# Designing a minibinder for an acidic stretch of β-strands

How can a protein grip a surface that is so comfortable in water? This site, on a CPXCG motif-containing cysteine-rich protein from Pseudomonadota, mixes many carboxylates with a few nonpolar side chains. Covering a charged group displaces water, a cost that new interactions must repay.

The target, possibly one domain of the full protein: MSYIKIQCDDCQKVHQIDAKEIDFEQVDSDERQMGAEITYEGNVEIQCDCGKNIEVNHLFWEYPEGVENHKETEVSGGTVVENTL

The 93-residue starting binder: DLEEFLELLDFFAKRLGYFDYKEYEKYKDKFIKIEYYANKILGGNSEAFSKLKKSIFKKIKKIKNGEKISKEEIYSFKRDKYRFKKELKKLLQ

Predicted starting complex, target first:
């Protein structure tokens, strides 16, 4: 089970966002030697009880299809504690 | 201008891990054009434009110096290209 844990930069409460909660969309496709390289993006915004907005953006690339080749996570409003996405 | 820039971005992204000094000389006209368009099109409008511009010039500088472009650097360019295209679509609505 994949998830990310983020500590709020203001009040230090830890939030967990499971991969199931992230709506990943195919946002790009590029033809390569072994077939298509597909880019997926998921974006989630949550608001901490203290009022801080926390945003998570996760990109991953599949190449060939079904094989994750690369990934990145960007977080604003918080600090990553643990990321298994 | 924009259409050609987009074509150059795709060309650059596909070959970024393979460029060395010989490839730079072979495709010098394309490198000159992408730098020209980066300056003309990506000037200071948004974070996405700014990041792509920096990414283009940084990668070209490394290629000219004979430095190898890592897998992570290839994907950071692909990310920056995607973010630029996304912002561009938003502006053209």
């Amino acid at each position: 089970m994949s998830y990310i844990k983020i500590q709020c930069d203001d009040c230090q409460k830890v939030h967990q966002i499971d991969a199931k909660e992230i709506d990943f969309e195919q946002v790009d496709s590029d033809e390569r030697q072994m077939g298509a390289e597909i880019t997926y993006e998921g974006n989630v915004e949550i608001q901490c009880d203290c009022g801080k907005n926390i945003e998570v953006n996760h990109l991953f690339w599949e190449y060939p299809e079904g094989v994750e080749n690369h990934k990145e996570t960007e977080v604003s409003g918080g600090t990553v504690v643990e990321n298994t996405l | 201008d924009l259409e050609e820039f987009l074509e150059l971005l795709d060309f650059f992204a596909k070959r970024l891990g393979y460029f060395d000094y010989k490839e730079y000389e072979k495709y010098k006209d394309k490198f000159i054009k992408i730098e020209y368009y980066a300056n003309k099109i990506l000037g200071g409008n948004s974070e996405a434009f700014s990041k792509l511009k920096k990414s283009i010039f940084k990668k070209i500088k490394k290629i000219k110096n004979g430095e190898k472009i890592s897998k992570e650097e290839i994907y950071s360019f692909k990310r920056d290209k995607y973010r630029f295209k996304k912002e561009l679509k938003k502006l053209l609505q």

Every structure and every effect on binding described here is computed, not measured. Each round makes one or more swaps in the working design, the best binder so far. Residues belong to the binder unless marked as the target's.

## Helix 4 and the target's strands

What does E72S+R79E do? Binder E72 grazes target H70, while R79 rests on target L59 and W61 and forms a salt bridge with target E72.

Predicted affinity falls steeply, and no reliable pose emerges. A carboxylate facing target E72 probably repels it, though the two swaps are not tested separately.

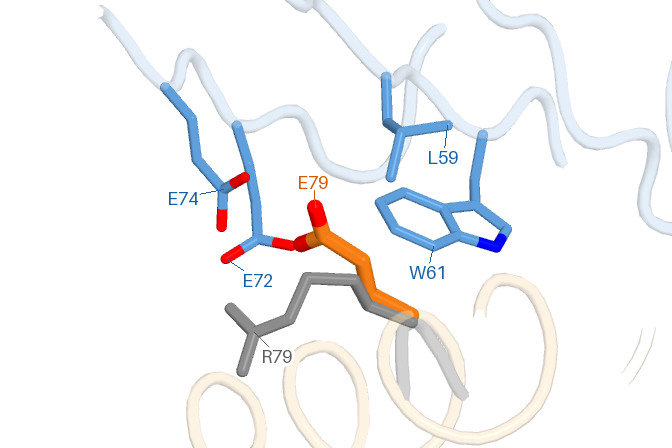
R79E, laid onto the earlier pose, with the old side chain gray, the new one orange, and target L59, W61, E72 and E74 blue. Here and below, any dashes link polar atoms that lie close in one sampled model; the text counts only contacts that most of the models share.

How about R79L+K86P, which replaces that same arginine and the lysine paired with target E41?

Computed binding goes far down, leaving the binder's placement uncertain. Neither newcomer can form a salt bridge, and proline may also distort the helix.

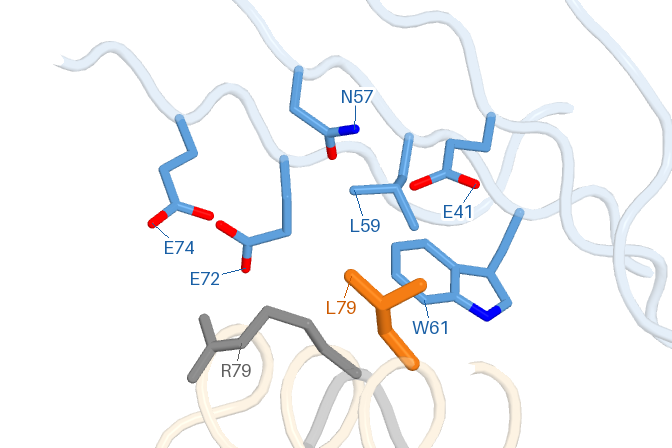
R79L beside target L59, W61 and E72.

What follows from Y75H+R79F? Besides R79, this changes a tyrosine that hydrogen-bonds to target R32, E37 and N69 and lies against target W61 and H70.

The pair is predicted to destabilize the complex severely, with no dependable arrangement. Histidine may fall short of tyrosine's partners, and phenylalanine offers target E72 no charge.

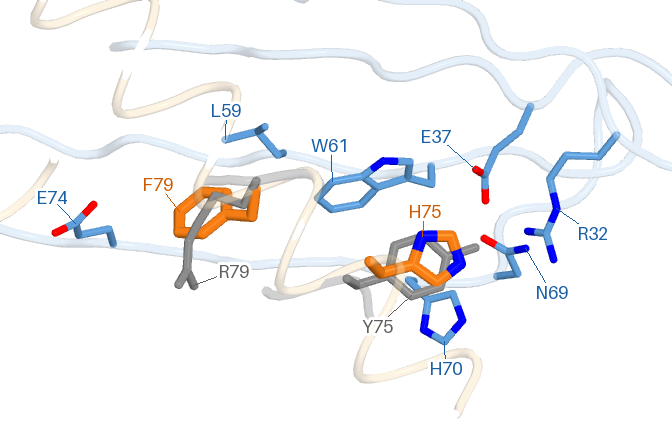
Y75H+R79F among target R32, E37, L59, W61, N69 and H70.

And Y75F+Y82R? Y75 has the partners just described, while Y82 covers target V27 and L59 and hydrogen-bonds to target E41.

These swaps are predicted to weaken binding greatly, and the pose is unresolved. Losing the hydroxyl at 75, the ring at 82, or both could be responsible. The starting binder remains the working design.

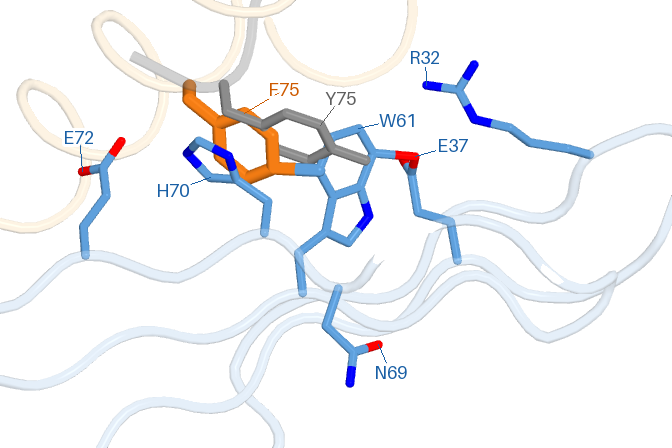
Y75F near target R32, E37, W61 and N69.

## Helix 1 and the early part of helix 4

Does A13S matter, given that this helix 1 alanine has no lasting contact with the target?

The swap is predicted to be harmless but brings no gain, so it is set aside. Serine finds no steady partner either, although K78 no longer sits close to target R32.

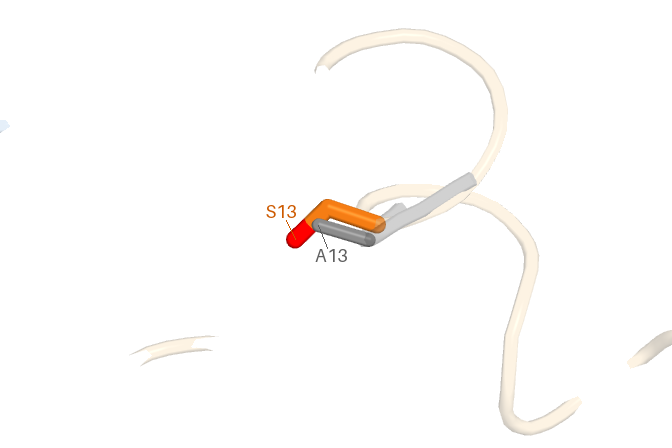
A13S, with no target residue near enough to draw.

What happens with A13S+K71H? In helix 4, K71 leans on target N69 and hydrogen-bonds to it, backbone included.

Predicted affinity rises, and both swaps enter the working design. H71 keeps the backbone bond and adds a hydrogen bond to target H70, while K78 settles against target E37 and W61. Since A13S alone changes little, histidine probably supplies the gain.

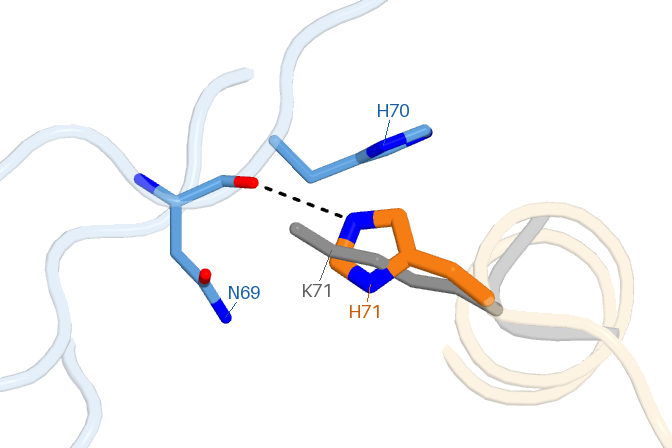
K71H beside target N69 and H70.

## Along the face of helix 4

What comes of Y18N+Y82F? Loop residue Y18 has no persistent target contact, whereas Y82 touches target V27, E41 and L59.

Computed binding goes down sharply, without a trustworthy pose. Phenylalanine cannot hydrogen-bond to target E41 as tyrosine does, but the loop swap might also disturb the binder's fold.

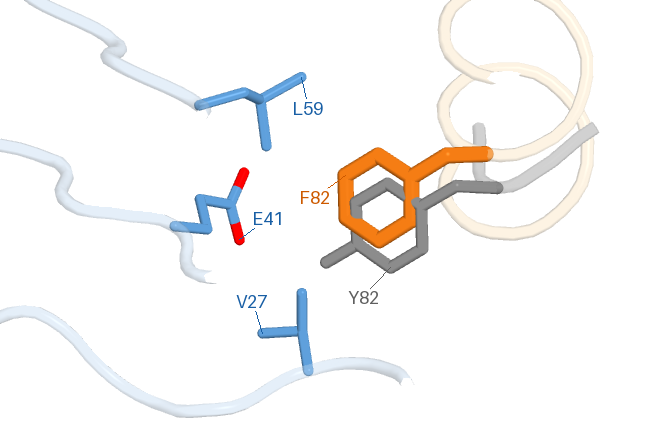
Y82F against target V27, E41 and L59.

How does Y82E+R83N fare, replacing that tyrosine and an arginine bonded to target N57 and E74?

It is predicted to be very harmful, and no clear placement results. Glutamate likely repels target E41, while asparagine gives up the salt bridge to target E74.

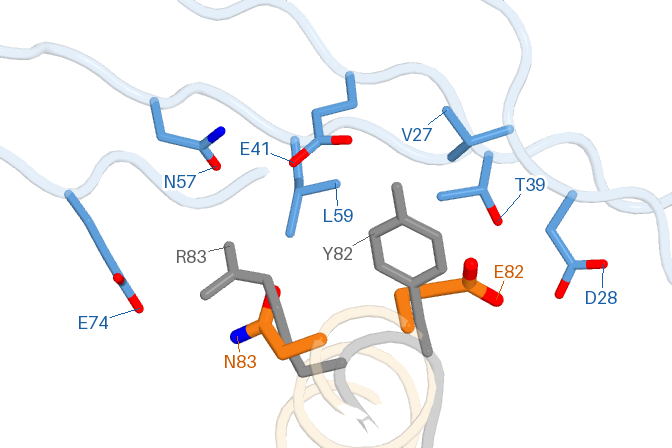
Y82E+R83N near target V27, E41, N57, L59 and E74.

What does R79M do alone, at the position touching target L59, W61 and E72?

Predicted affinity falls a long way. Methionine still lies against target W61 and E72, but the salt bridge is gone, Y82 leaves target V27, and R83 releases target N57. A long, flexible side chain seems insufficient here without arginine's charged tip.

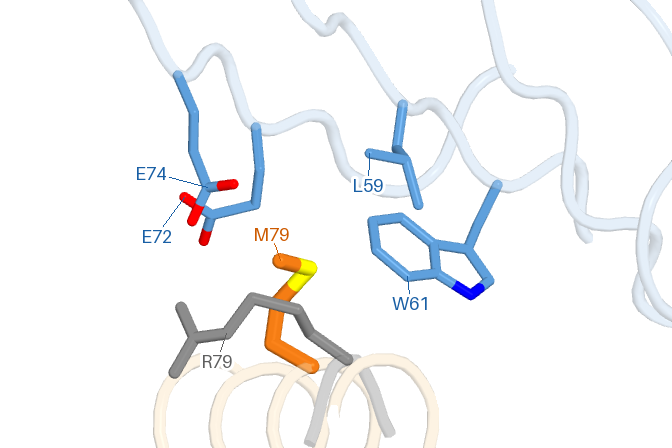
R79M beside target L59, W61 and E72.

What if the swap is K78M+R79M? Next to R79, K78 pairs with target E37 and touches target W61, close to the like charge of target R32.

This is predicted to destabilize the complex greatly, leaving no credible pose. R79M could explain the loss by itself, so the effect of K78M stays unknown.

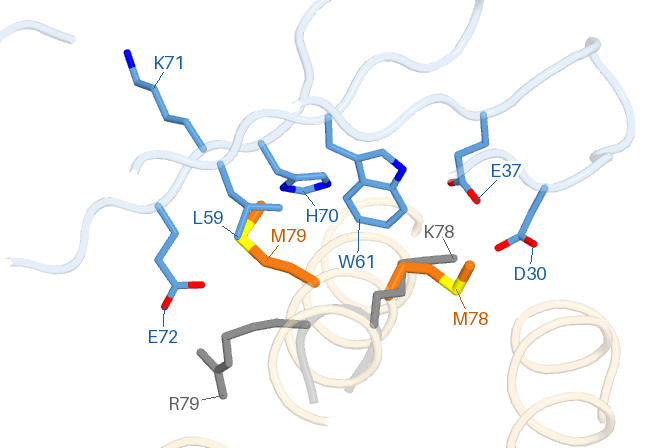
K78M+R79M among target D30, E37, L59, W61 and E72.

Where does H71S+E72G lead? H71 hydrogen-bonds to target N69 and H70, and binder E72 only brushes the latter.

Computed binding goes down heavily, and the docking is uncertain. Serine may be too short for those bonds, and glycine may loosen the helix.

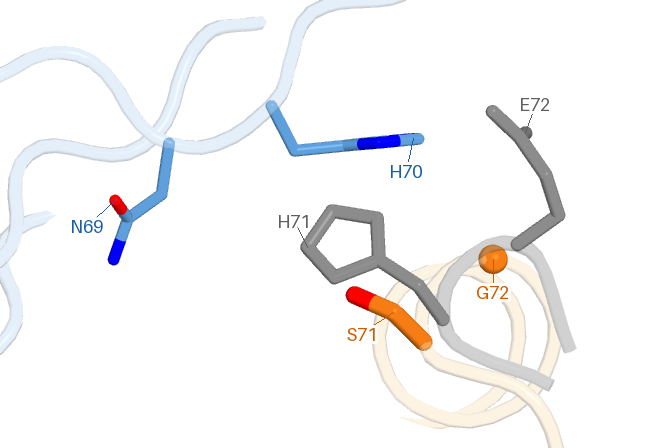
Binder H71S+E72G beside target N69 and H70.

What about Y75F+R79N, which changes the residues flanking target W61 that bond to target E37 and E72, respectively?

The combination is predicted to weaken binding severely. With no settled pose to inspect, the missing hydroxyl and positive charge are both plausible causes.

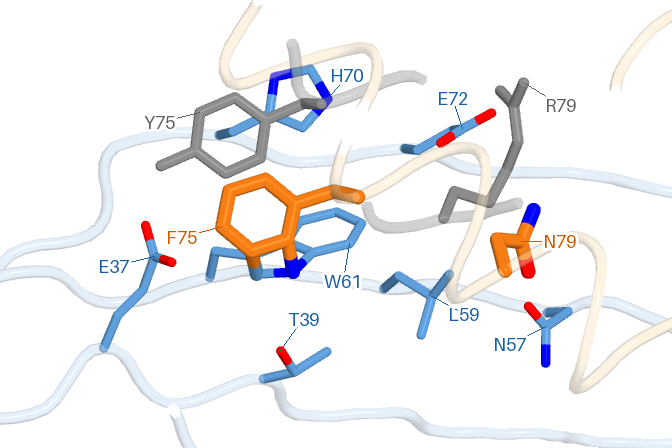
Y75F+R79N near target E37, L59, W61 and E72.

Does arginine's position matter? K78R+R79I shifts it by one place, altering the residues paired with target E37 and E72.

Predicted affinity falls sharply, and no convincing complex forms. Arginine at 78 apparently cannot make up for isoleucine at 79. The working design still carries only A13S+K71H.

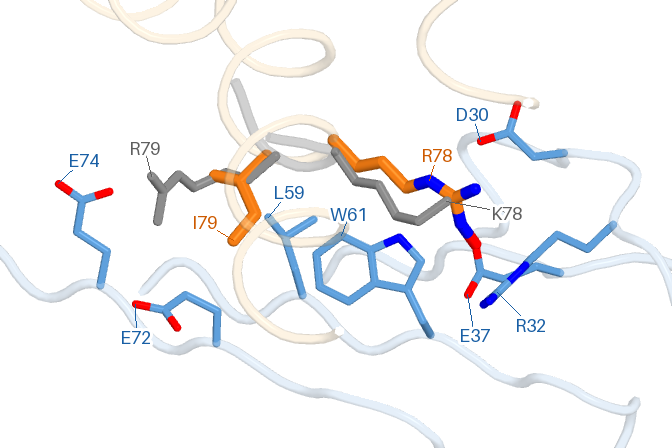
K78R+R79I among target R32, E37, W61 and E72.

## The edges of the interface

What does the charge reversal K14E do in helix 1, where lysine forms a salt bridge with target D30?

Computed binding goes up, and the swap is kept. E14 nestles against target D30 and E31 and hydrogen-bonds to the latter's backbone. S13 now bonds to target D30 and Y18 to target R32. These gains seem to outweigh both the lost salt bridge and a new approach of D10 to the like-charged target D30.

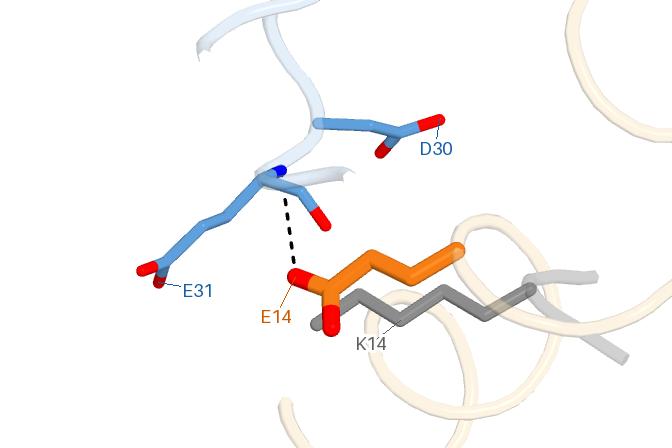
K14E beside target D30 and E31.

How does E14D compare, keeping the charge but shortening the side chain that meets target D30 and E31?

It is predicted to be very harmful. Aspartate holds no steady contact, the S13 and Y18 hydrogen bonds vanish, and K78 loses a salt bridge to target D30. Glutamate's extra methylene probably provides the necessary reach.

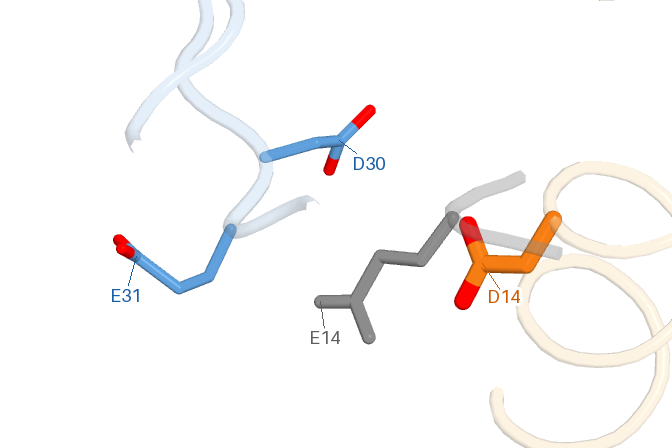
E14D near target D30 and E31.

What is the effect of K86N, far along helix 4, where lysine pairs with target E41?

This single swap is predicted to weaken binding greatly, and the pose becomes unreliable. The short, neutral amide cannot replace the salt bridge, which suggests that this pairing anchors the helix.

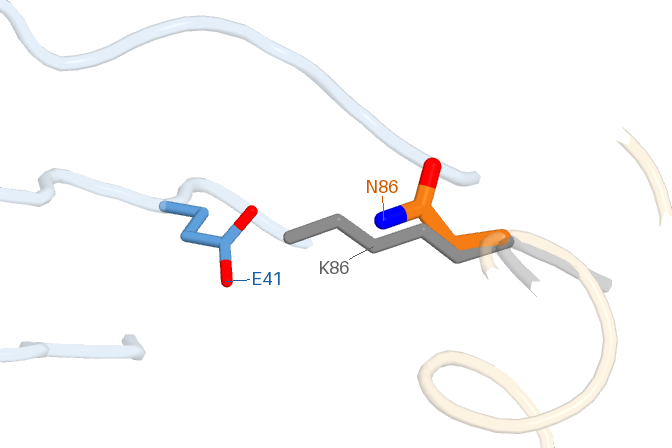
K86N beside target E41.

And S13E+H71R? In the working design, S13 hydrogen-bonds to target D30, while H71 bonds to and rests on target H70.

Predicted affinity falls steeply. R71 bonds to target N69, but E13 brings its charge near target D30, and E14 loses its hold on target D30 and the E31 backbone. Repulsion at position 13 is a likely contributor, though neither swap is isolated.

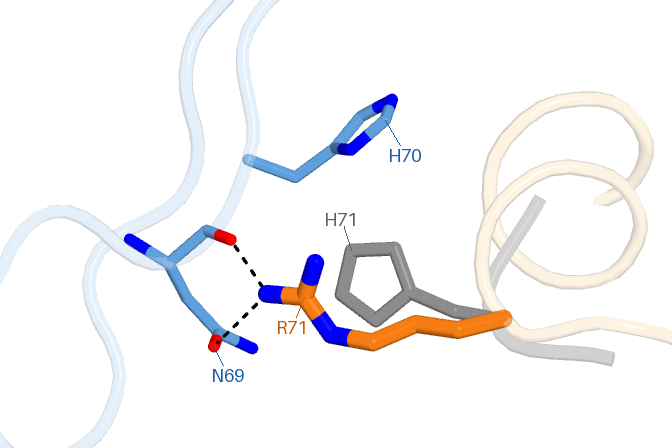
H71R beside target N69 and H70.

What results from D10N+G17D? D10 sits near the like-charged target D30, and loop residue G17 has no regular partner.

The pair is predicted to strengthen binding and joins the working design. N10 only skims target D30, while D17 forms a salt bridge with target R32, which loses its bond to Y18 and again lies near K78. Reduced repulsion and the new ion pair may both contribute.

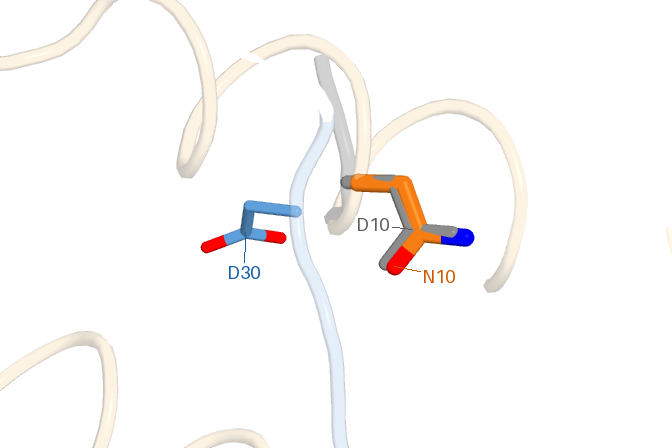
D10N near target D30.

## The whole interface

The best design carries D10N+A13S+K14E+G17D+K71H: DLEEFLELLNFFSERLDYFDYKEYEKYKDKFIKIEYYANKILGGNSEAFSKLKKSIFKKIKKIKNGEKISHEEIYSFKRDKYRFKKELKKLLQ

Its predicted binding is far stronger than that of the starting binder, and its interface is modelled with confidence.

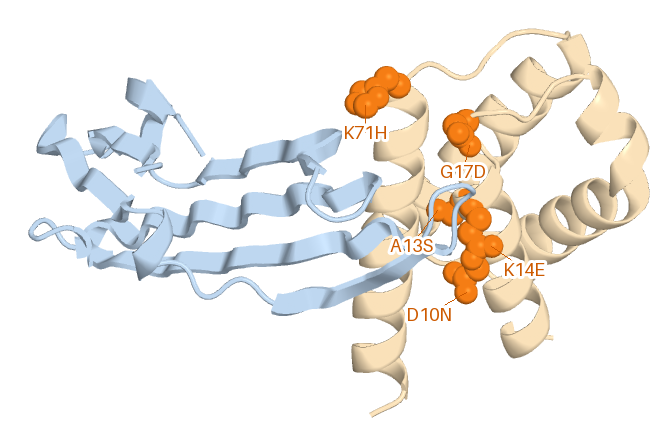
The final complex, with the target pale blue, the binder pale orange, and side chains that differ from the start as orange spheres.

The predictions favor a helix 4 that meets the target's carboxylates with long, positive side chains. Single swaps support R79, facing target E72, and K86, facing target E41. K78, K81, R83 and K85 also form modelled salt bridges, but are not tested individually. Y75 and Y82 combine ring packing with hydrogen bonds, though their support comes from paired swaps. Histidine appears to suit position 71, beside target N69 and H70.

Around helix 1, the predictions favor reach and local pairing over uniform positive charge: glutamate at 14 for the target E31 backbone, small neutral polar residues at 10 and 13 near target D30, and probably aspartate at 17 for target R32. They argue against shortening E14, neutralizing R79 or K86, and, less directly, removing the hydroxyls of Y75 and Y82 or placing acids at 13, 79 or 82.